The target is a DUF2190 family protein. The site of interest spans several β-strands and their neighbouring loops, and mixes nonpolar side chains with polar groups.

Target sequence: MSDGVYIRQGKSSALNIAAAAVVATVPKDFALAQCRLVRVQVLVAGTAGGAAYDSASVTGNTVANQVGAWPNAVGSYLIDMPCLAGICIIPGAGQTVAVSYD

The starting design is a helical minibinder of 75 residues: SDEEIDRRWERMAEAFRRNPQMLVEFGKSFTKEDFRERGEELSRRMVAAARRAGLSEETIRRFEEAFRARAEALQ

Structure prediction before any mutation:
Amino acid sequence: MSDGVYIRQGKSSALNIAAAAVVATVPKDFALAQCRLVRVQVLVAGTAGGAAYDSASVTGNTVANQVGAWPNAVGSYLIDMPCLAGICIIPGAGQTVAVSYD
Amino acid sequence: SDEEIDRRWERMAEAFRRNPQMLVEFGKSFTKEDFRERGEELSRRMVAAARRAGLSEETIRRFEEAFRARAEALQ
């Protein structure tokens, strides 16, 4: 691991996500508030890639509110996208991920 | 709205420039509902955003291939 590489990380993490999950929400009372999905770490590759959505719900998500996608491959994937409603993570089939977010 | 989608996709395209494989993965991520609601317009809009962001034509071709393969798989 090189100390000379700048690696962006969020202040918060959610670990061991193997099914659709909302990892953060943005309350409606805070009109200027947002959260940010920083990085997705794929820990178990599974058989399909995953996606992330600007949403407070695991249902009803489409490309219209999508903020990220990643492959079914072990690795670290920078997303770095603001989310206005929340951060919904949907891992691919058989996939386990951890996420870094603000 | 279509304007919000375009703004979001422009931001995603900028991030994809730093990690082009993610554009290809985006092409694999479309759902049956996405295709039913918007059809091939999705591909054209993402390609336009990617070109404006400066992604290579090779990467864009890979996205288009992934999008088409996904569309066929969902039929």

All structures and binding changes here are a model's predictions, not measurements. Each variant is made from the current lead, the best design so far, and compared with it.

## S29T and E72R

The starting design has no reliably modelled placement on the target, so its Ser29 (helix 2) and Glu72 (helix 4) have no assignable contacts. Are S29T and E72R bad news for binding?

No, good news: predicted binding rises sharply, and both changes are carried forward. Thr29 hydrogen-bonds to target Gln66, while Arg72 makes no lasting contact. Threonine's extra methyl may help seat its hydroxyl, but neither change is tested alone.

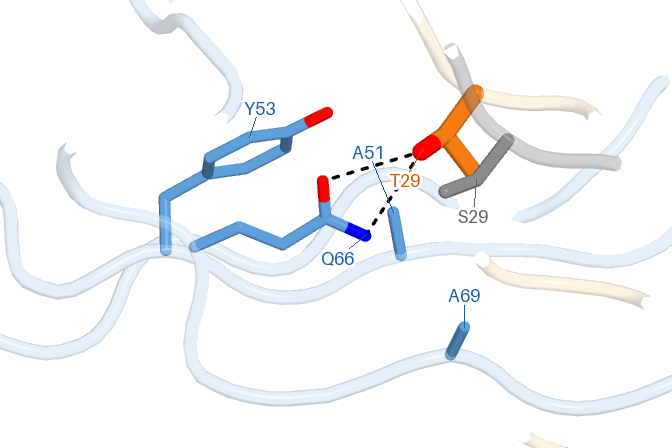
S29T near target Ala51, Tyr53, Gln66 and Ala69, with the old side chain gray, the new one orange and target residues blue. Only one of the repeated predictions is pictured each time, with dashes for its possible hydrogen bonds; the text goes by what most predictions agree on, which may be fewer bonds.

## F26W and F30A

Binder Phe26, in helix 2, rests against target Val63 and Gln66, and binder Phe30, in the following loop, also meets Val63. Does the variant with F26W and F30A gain or lose affinity?

It loses a great deal of predicted affinity and can no longer be placed reliably. Enlarging one ring while removing the other probably spoils the fit around Val63.

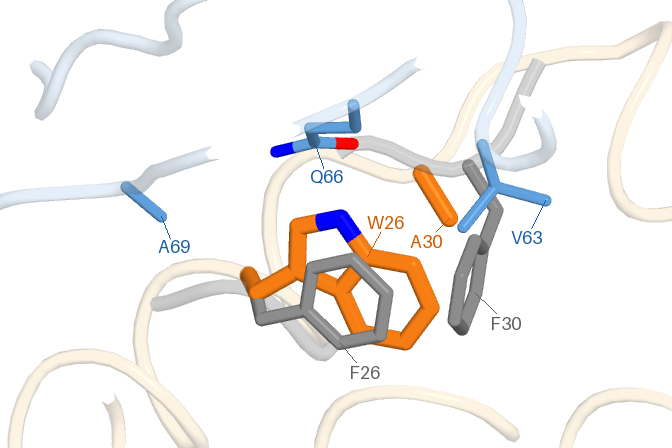
F26W and F30A overlaid on the earlier pose, by target Val63, Gln66 and Ala69.

## R11K and D34F

Binder Arg11 (helix 1) lies against target Met81 and Pro82. Binder Asp34 (helix 3) contacts target Thr62 and Val63, hydrogen-bonding to the latter's backbone. How does binding shift, if at all, with R11K and D34F?

It shifts far downward in the prediction, leaving no dependable pose. Lysine keeps the charge, but phenylalanine cannot replace aspartate's hydrogen bond, a plausible though unisolated cause.

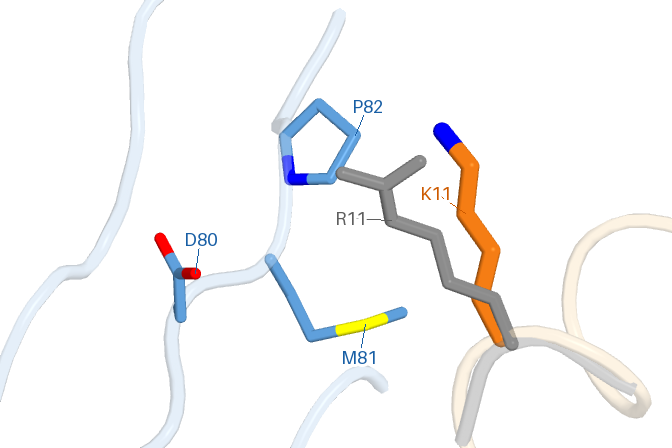
R11K overlaid on the earlier pose, by target Asp80, Met81 and Pro82.

## R8M

Binder Arg8, in helix 1, hydrogen-bonds to the backbone of target Ala64 and leans on target Met81. Is R8M bad news?

Yes, modelled binding suffers badly, and the placement becomes uncertain. Methionine is long and flexible but lacks arginine's charged, hydrogen-bonding tip, which suggests that the tip matters.

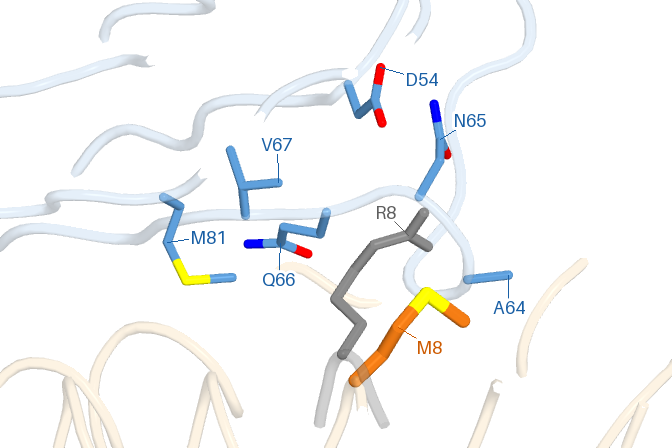
R8M overlaid on the earlier pose, by target Ala64, Asn65 and Met81.

## W9Y and L42K

Binder Trp9 (helix 1) sits against target Val63, which binder Leu42 (helix 3) only grazes. Do W9Y and L42K raise or lower affinity?

They lower predicted affinity greatly, and no clear pose emerges. A smaller ring may cover Val63 less well, or lysine may bring a charge into nonpolar surroundings. This pair cannot separate the two.

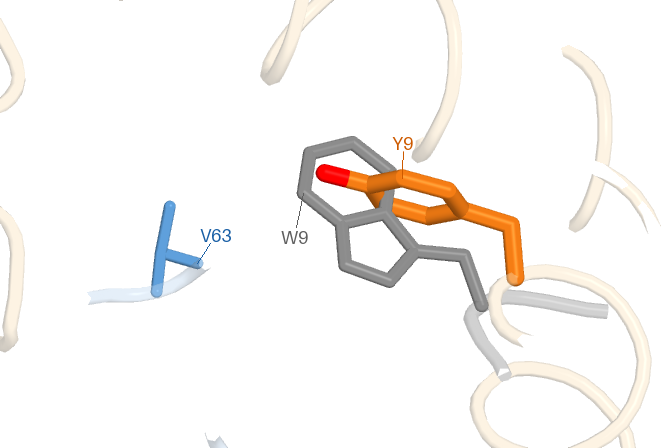
W9Y overlaid on the earlier pose, by target Val63.

## E25L and L42F

Binder Glu25, in helix 2, lies against target Trp70 and Pro71, while binder Leu42 brushes target Val63. Which way, if any, do E25L and L42F move binding?

Computed binding moves steeply down, with no trustworthy placement. Both changes add nonpolar bulk, and either could crowd its neighbours.

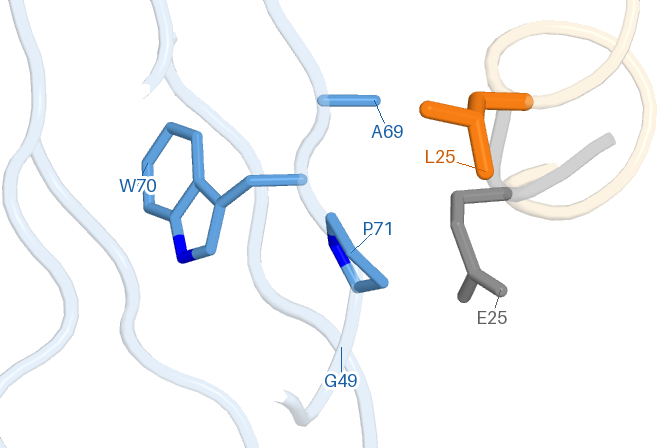
E25L near target Ala69, Trp70 and Pro71.

## I5A and E33A

Binder Ile5 (helix 1) touches target Ala64, and binder Glu33 (helix 3) just reaches target Thr62. Do I5A and E33A spell trouble?

Yes, predicted binding falls a long way, and the pose is unresolved. Alanine's lone methyl may leave gaps along this target loop, though which trimming matters is unknown.

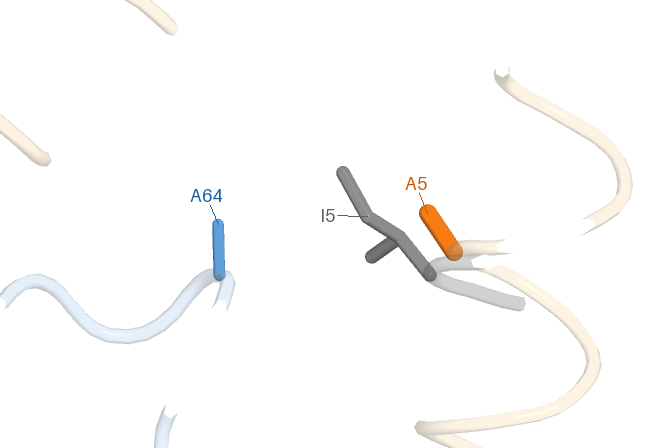
I5A overlaid on the earlier pose, by target Ala64.

## E37G and F67Y

Neither binder Glu37 (helix 3) nor binder Phe67 (helix 4) touches the target consistently. Is affinity gained or lost with E37G and F67Y?

Predicted affinity is gained, and this variant becomes the current lead. Neither new residue engages the target steadily, but binder Leu42 now meets target Ala64. The helices may settle differently, though the contacts do not explain how.

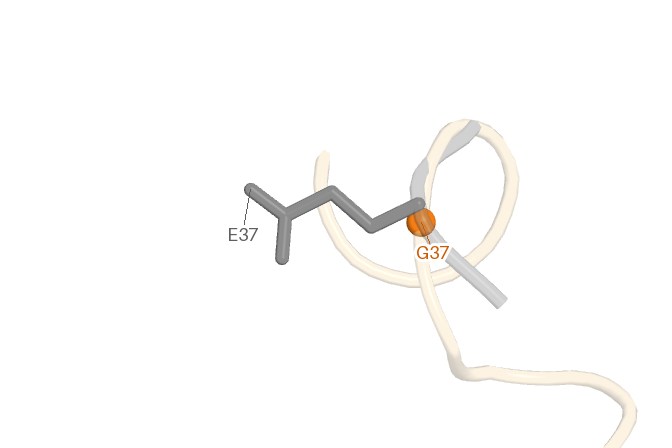
E37G, with no target residue close enough to draw.

## R11Y and M22I

In the current lead, Arg11 contacts target Met81 and Pro82, hydrogen-bonds to the target's Asp80 backbone, and sits near the like charge of target Arg36. Binder Met22 (helix 2) rests on target Tyr77. How does binding respond to R11Y and M22I?

It drops sharply in the model. Tyr11 keeps Met81 and Pro82 but not the hydrogen bond, and Ile22 gives up Tyr77 for a faint touch on target Leu78. Binder Gln21 loses target Pro71, while binder Ile5, Glu25 and Phe26 gain target Ala64, Ala69 and Gly68, respectively. The losses apparently outweigh both these gains and any relief from charge repulsion.

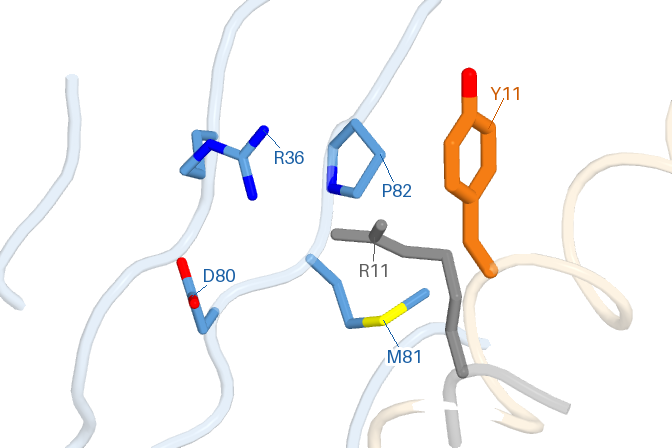
R11Y near target Arg36, Asp80, Met81 and Pro82.

## E25A

Binder Glu25 still lies against target Trp70 and Pro71. Is E25A bad news for binding?

No, predicted binding rises, and the change joins the current lead. Ala25 keeps both contacts, while binder Arg8, Phe26 and Thr29 gain target Asn65, Ala69 and Ala51, respectively. A small, uncharged side chain probably lets helix 2 fit more snugly, which the bulkier leucine tried earlier may not allow.

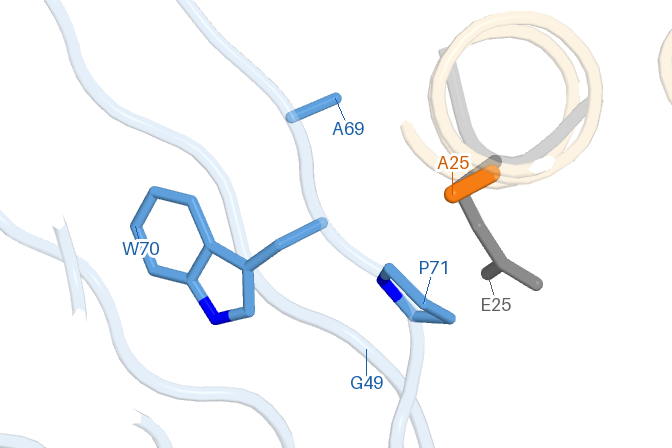
E25A near target Ala69, Trp70 and Pro71.

## W9Y and V47I

Binder Trp9 covers target Val63, whereas binder Val47 (helix 3) has no regular target partner. Does the variant with W9Y and V47I gain or lose affinity?

Neither: predicted affinity is about the same, and the current lead stays. Tyr9 hydrogen-bonds to the Val63 backbone, perhaps offsetting lost packing. Binder Met12 and Ala25 gain target Gln66 and Ala69, respectively, and binder Arg8 loses target Asn65. This casts suspicion on L42K in the earlier pairing with W9Y, although the surrounding sequence differs.

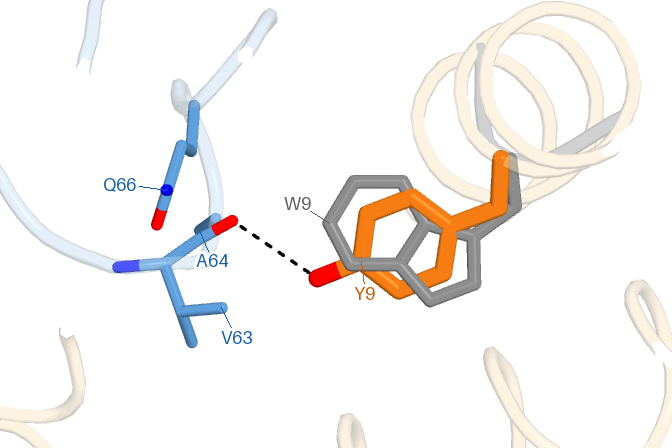
W9Y near target Val63, Ala64 and Gln66.

## F30I

The binder's loop residue Phe30 presses on target Val63. How does binding shift, if at all, with F30I?

Modelled binding shifts far downward, with no settled pose. Isoleucine is also nonpolar, so the ring's reach and flat shape seem to be what count.

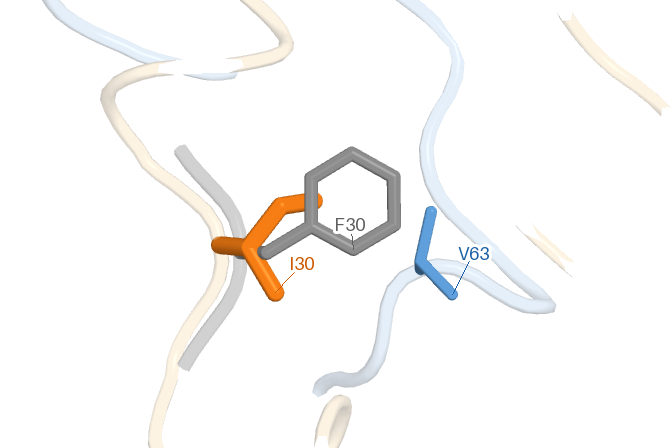
F30I overlaid on the earlier pose, by target Val63.

## R8D and R11E

Binder Arg8 bonds to the target's Ala64 backbone and touches its Asn65, Val67 and Met81. Binder Arg11 lies on target Met81 and Pro82. Do R8D and R11E hurt?

Yes, predicted binding suffers severely, and the placement is lost. These shorter, oppositely charged side chains probably cannot reach as far, and aspartate cannot donate arginine's hydrogen bond.

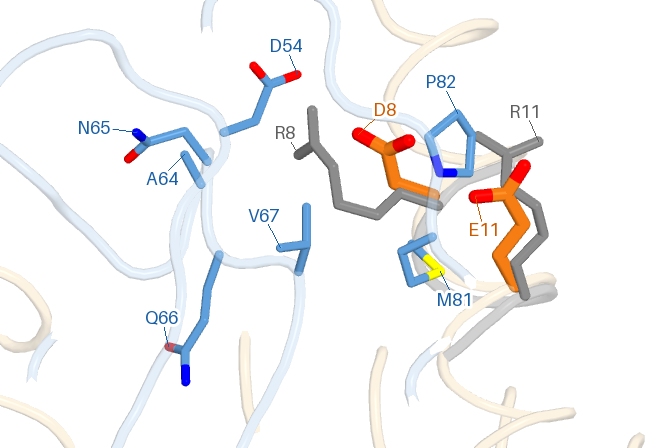
R8D and R11E overlaid on the earlier pose, by target Asp54, Ala64, Met81 and Pro82.

## R8Y and F30Y

Binder Arg8 holds the target's Ala64 backbone, and binder Phe30 meets the adjacent Val63. Do R8Y and F30Y strengthen or weaken affinity?

They greatly weaken computed affinity, leaving no convincing pose. Tyr8 may miss the backbone bond, and Tyr30 may push a hydroxyl into a nonpolar contact.

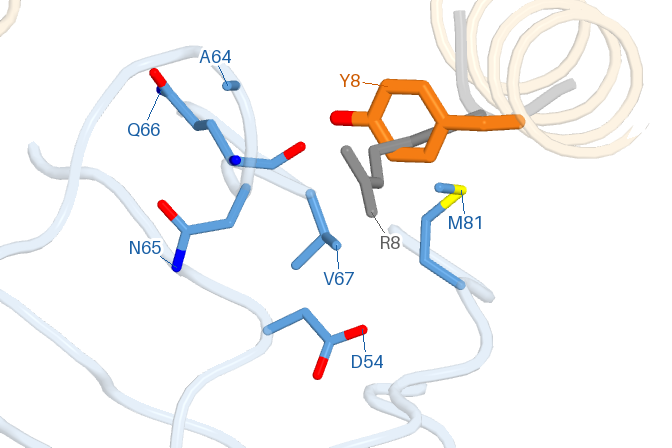
R8Y overlaid on the earlier pose, by target Ala64, Val67 and Met81.

## M12V and R18M

In the binder's helix 1, Met12 nestles against target Val67 and Met81, and Arg18 skims target Leu78. Where does binding go with M12V and R18M?

It goes far down in the prediction, and the pose becomes doubtful. Valine is shorter than methionine and less suited to helices, a likely cost, but R18M may contribute.

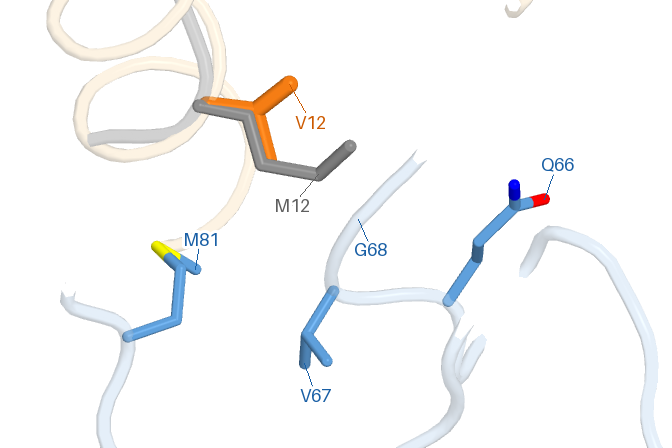
M12V overlaid on the earlier pose, by target Val67 and Met81.

## R8Y

Binder Arg8 bridges the target's Ala64 backbone and its Asn65, Val67 and Met81. Is R8Y on its own bad news?

Yes, expected binding suffers heavily, with no reliable placement even though binder Phe30 is intact. A rigid ring apparently cannot reproduce arginine's flexible reach and charged tip.

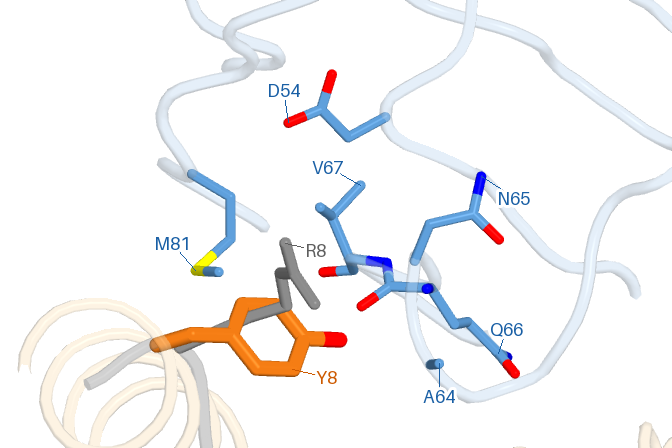
R8Y overlaid on the earlier pose, by target Ala64, Asn65, Val67 and Met81.

## R11I and D34L

Binder Arg11 contacts target Met81 and Pro82, while binder Asp34 touches target Thr62 and bonds to the Val63 backbone. Is affinity gained or lost with R11I and D34L?

Much predicted affinity is lost, along with any clear pose. Leucine resembles aspartate in shape but cannot make its hydrogen bond, and isoleucine lacks arginine's reach. Either could be responsible.

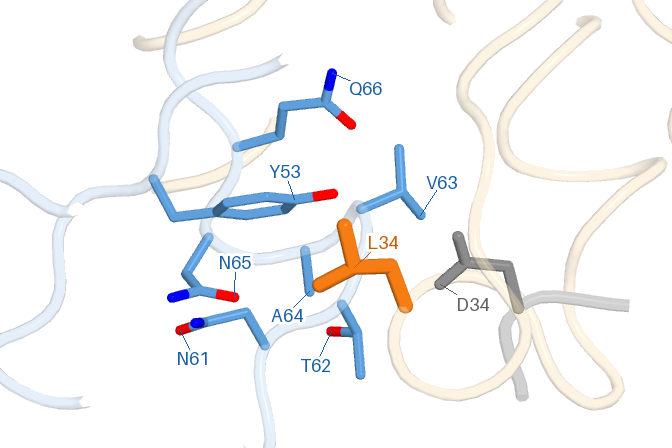
D34L overlaid on the earlier pose, by target Thr62, Val63 and Ala64.

## What the predictions favor

The best design carries S29T, E72R, E37G, F67Y and E25A. It has a confidently modelled interface and is predicted to bind far better than the start.

Final sequence: SDEEIDRRWERMAEAFRRNPQMLVAFGKTFTKEDFRGRGEELSRRMVAAARRAGLSEETIRRFEEAYRARARALQ

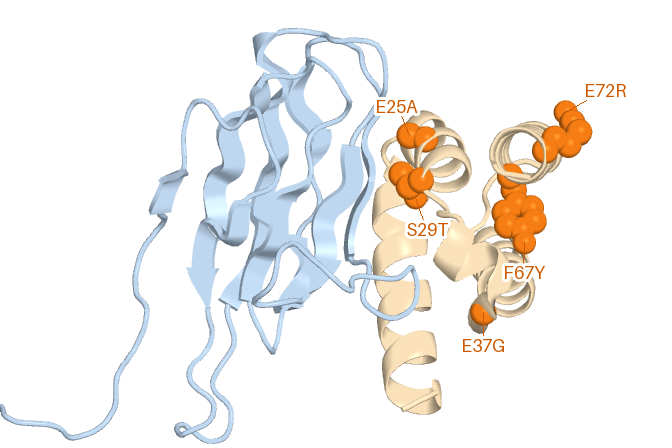
The final complex, with the target pale blue, the binder pale orange and side chains that differ from the start as orange spheres.

The predictions favor a binder that wraps the target loop from Thr62 to Gln66. Binder Trp9, Phe26, Phe30 and Leu42 surround target Val63 with nonpolar surface, and binder Ile5 covers target Ala64. Hydrogen bonds pin the same loop: binder Arg8 and Asp34 reach its backbone, and binder Thr29 reaches Gln66. Beyond the loop, the binder's long Arg11 and Met12 side chains lie on target Met81, and its Met22 meets target Tyr77.

The firmest lessons come from single changes, which favor arginine at binder position 8, phenylalanine over isoleucine at 30, and a small alanine at 25, facing target Trp70 and Pro71. Tyrosine appears tolerated at binder position 9. Paired changes argue more tentatively against nonpolar replacements for Asp34, charge or extra bulk at 42, and shorter side chains at 5, 11, 12 and 22. Above all, the predictions favor keeping the close aromatic fit around target Val63 and the hydrogen bonds to the backbone beside it.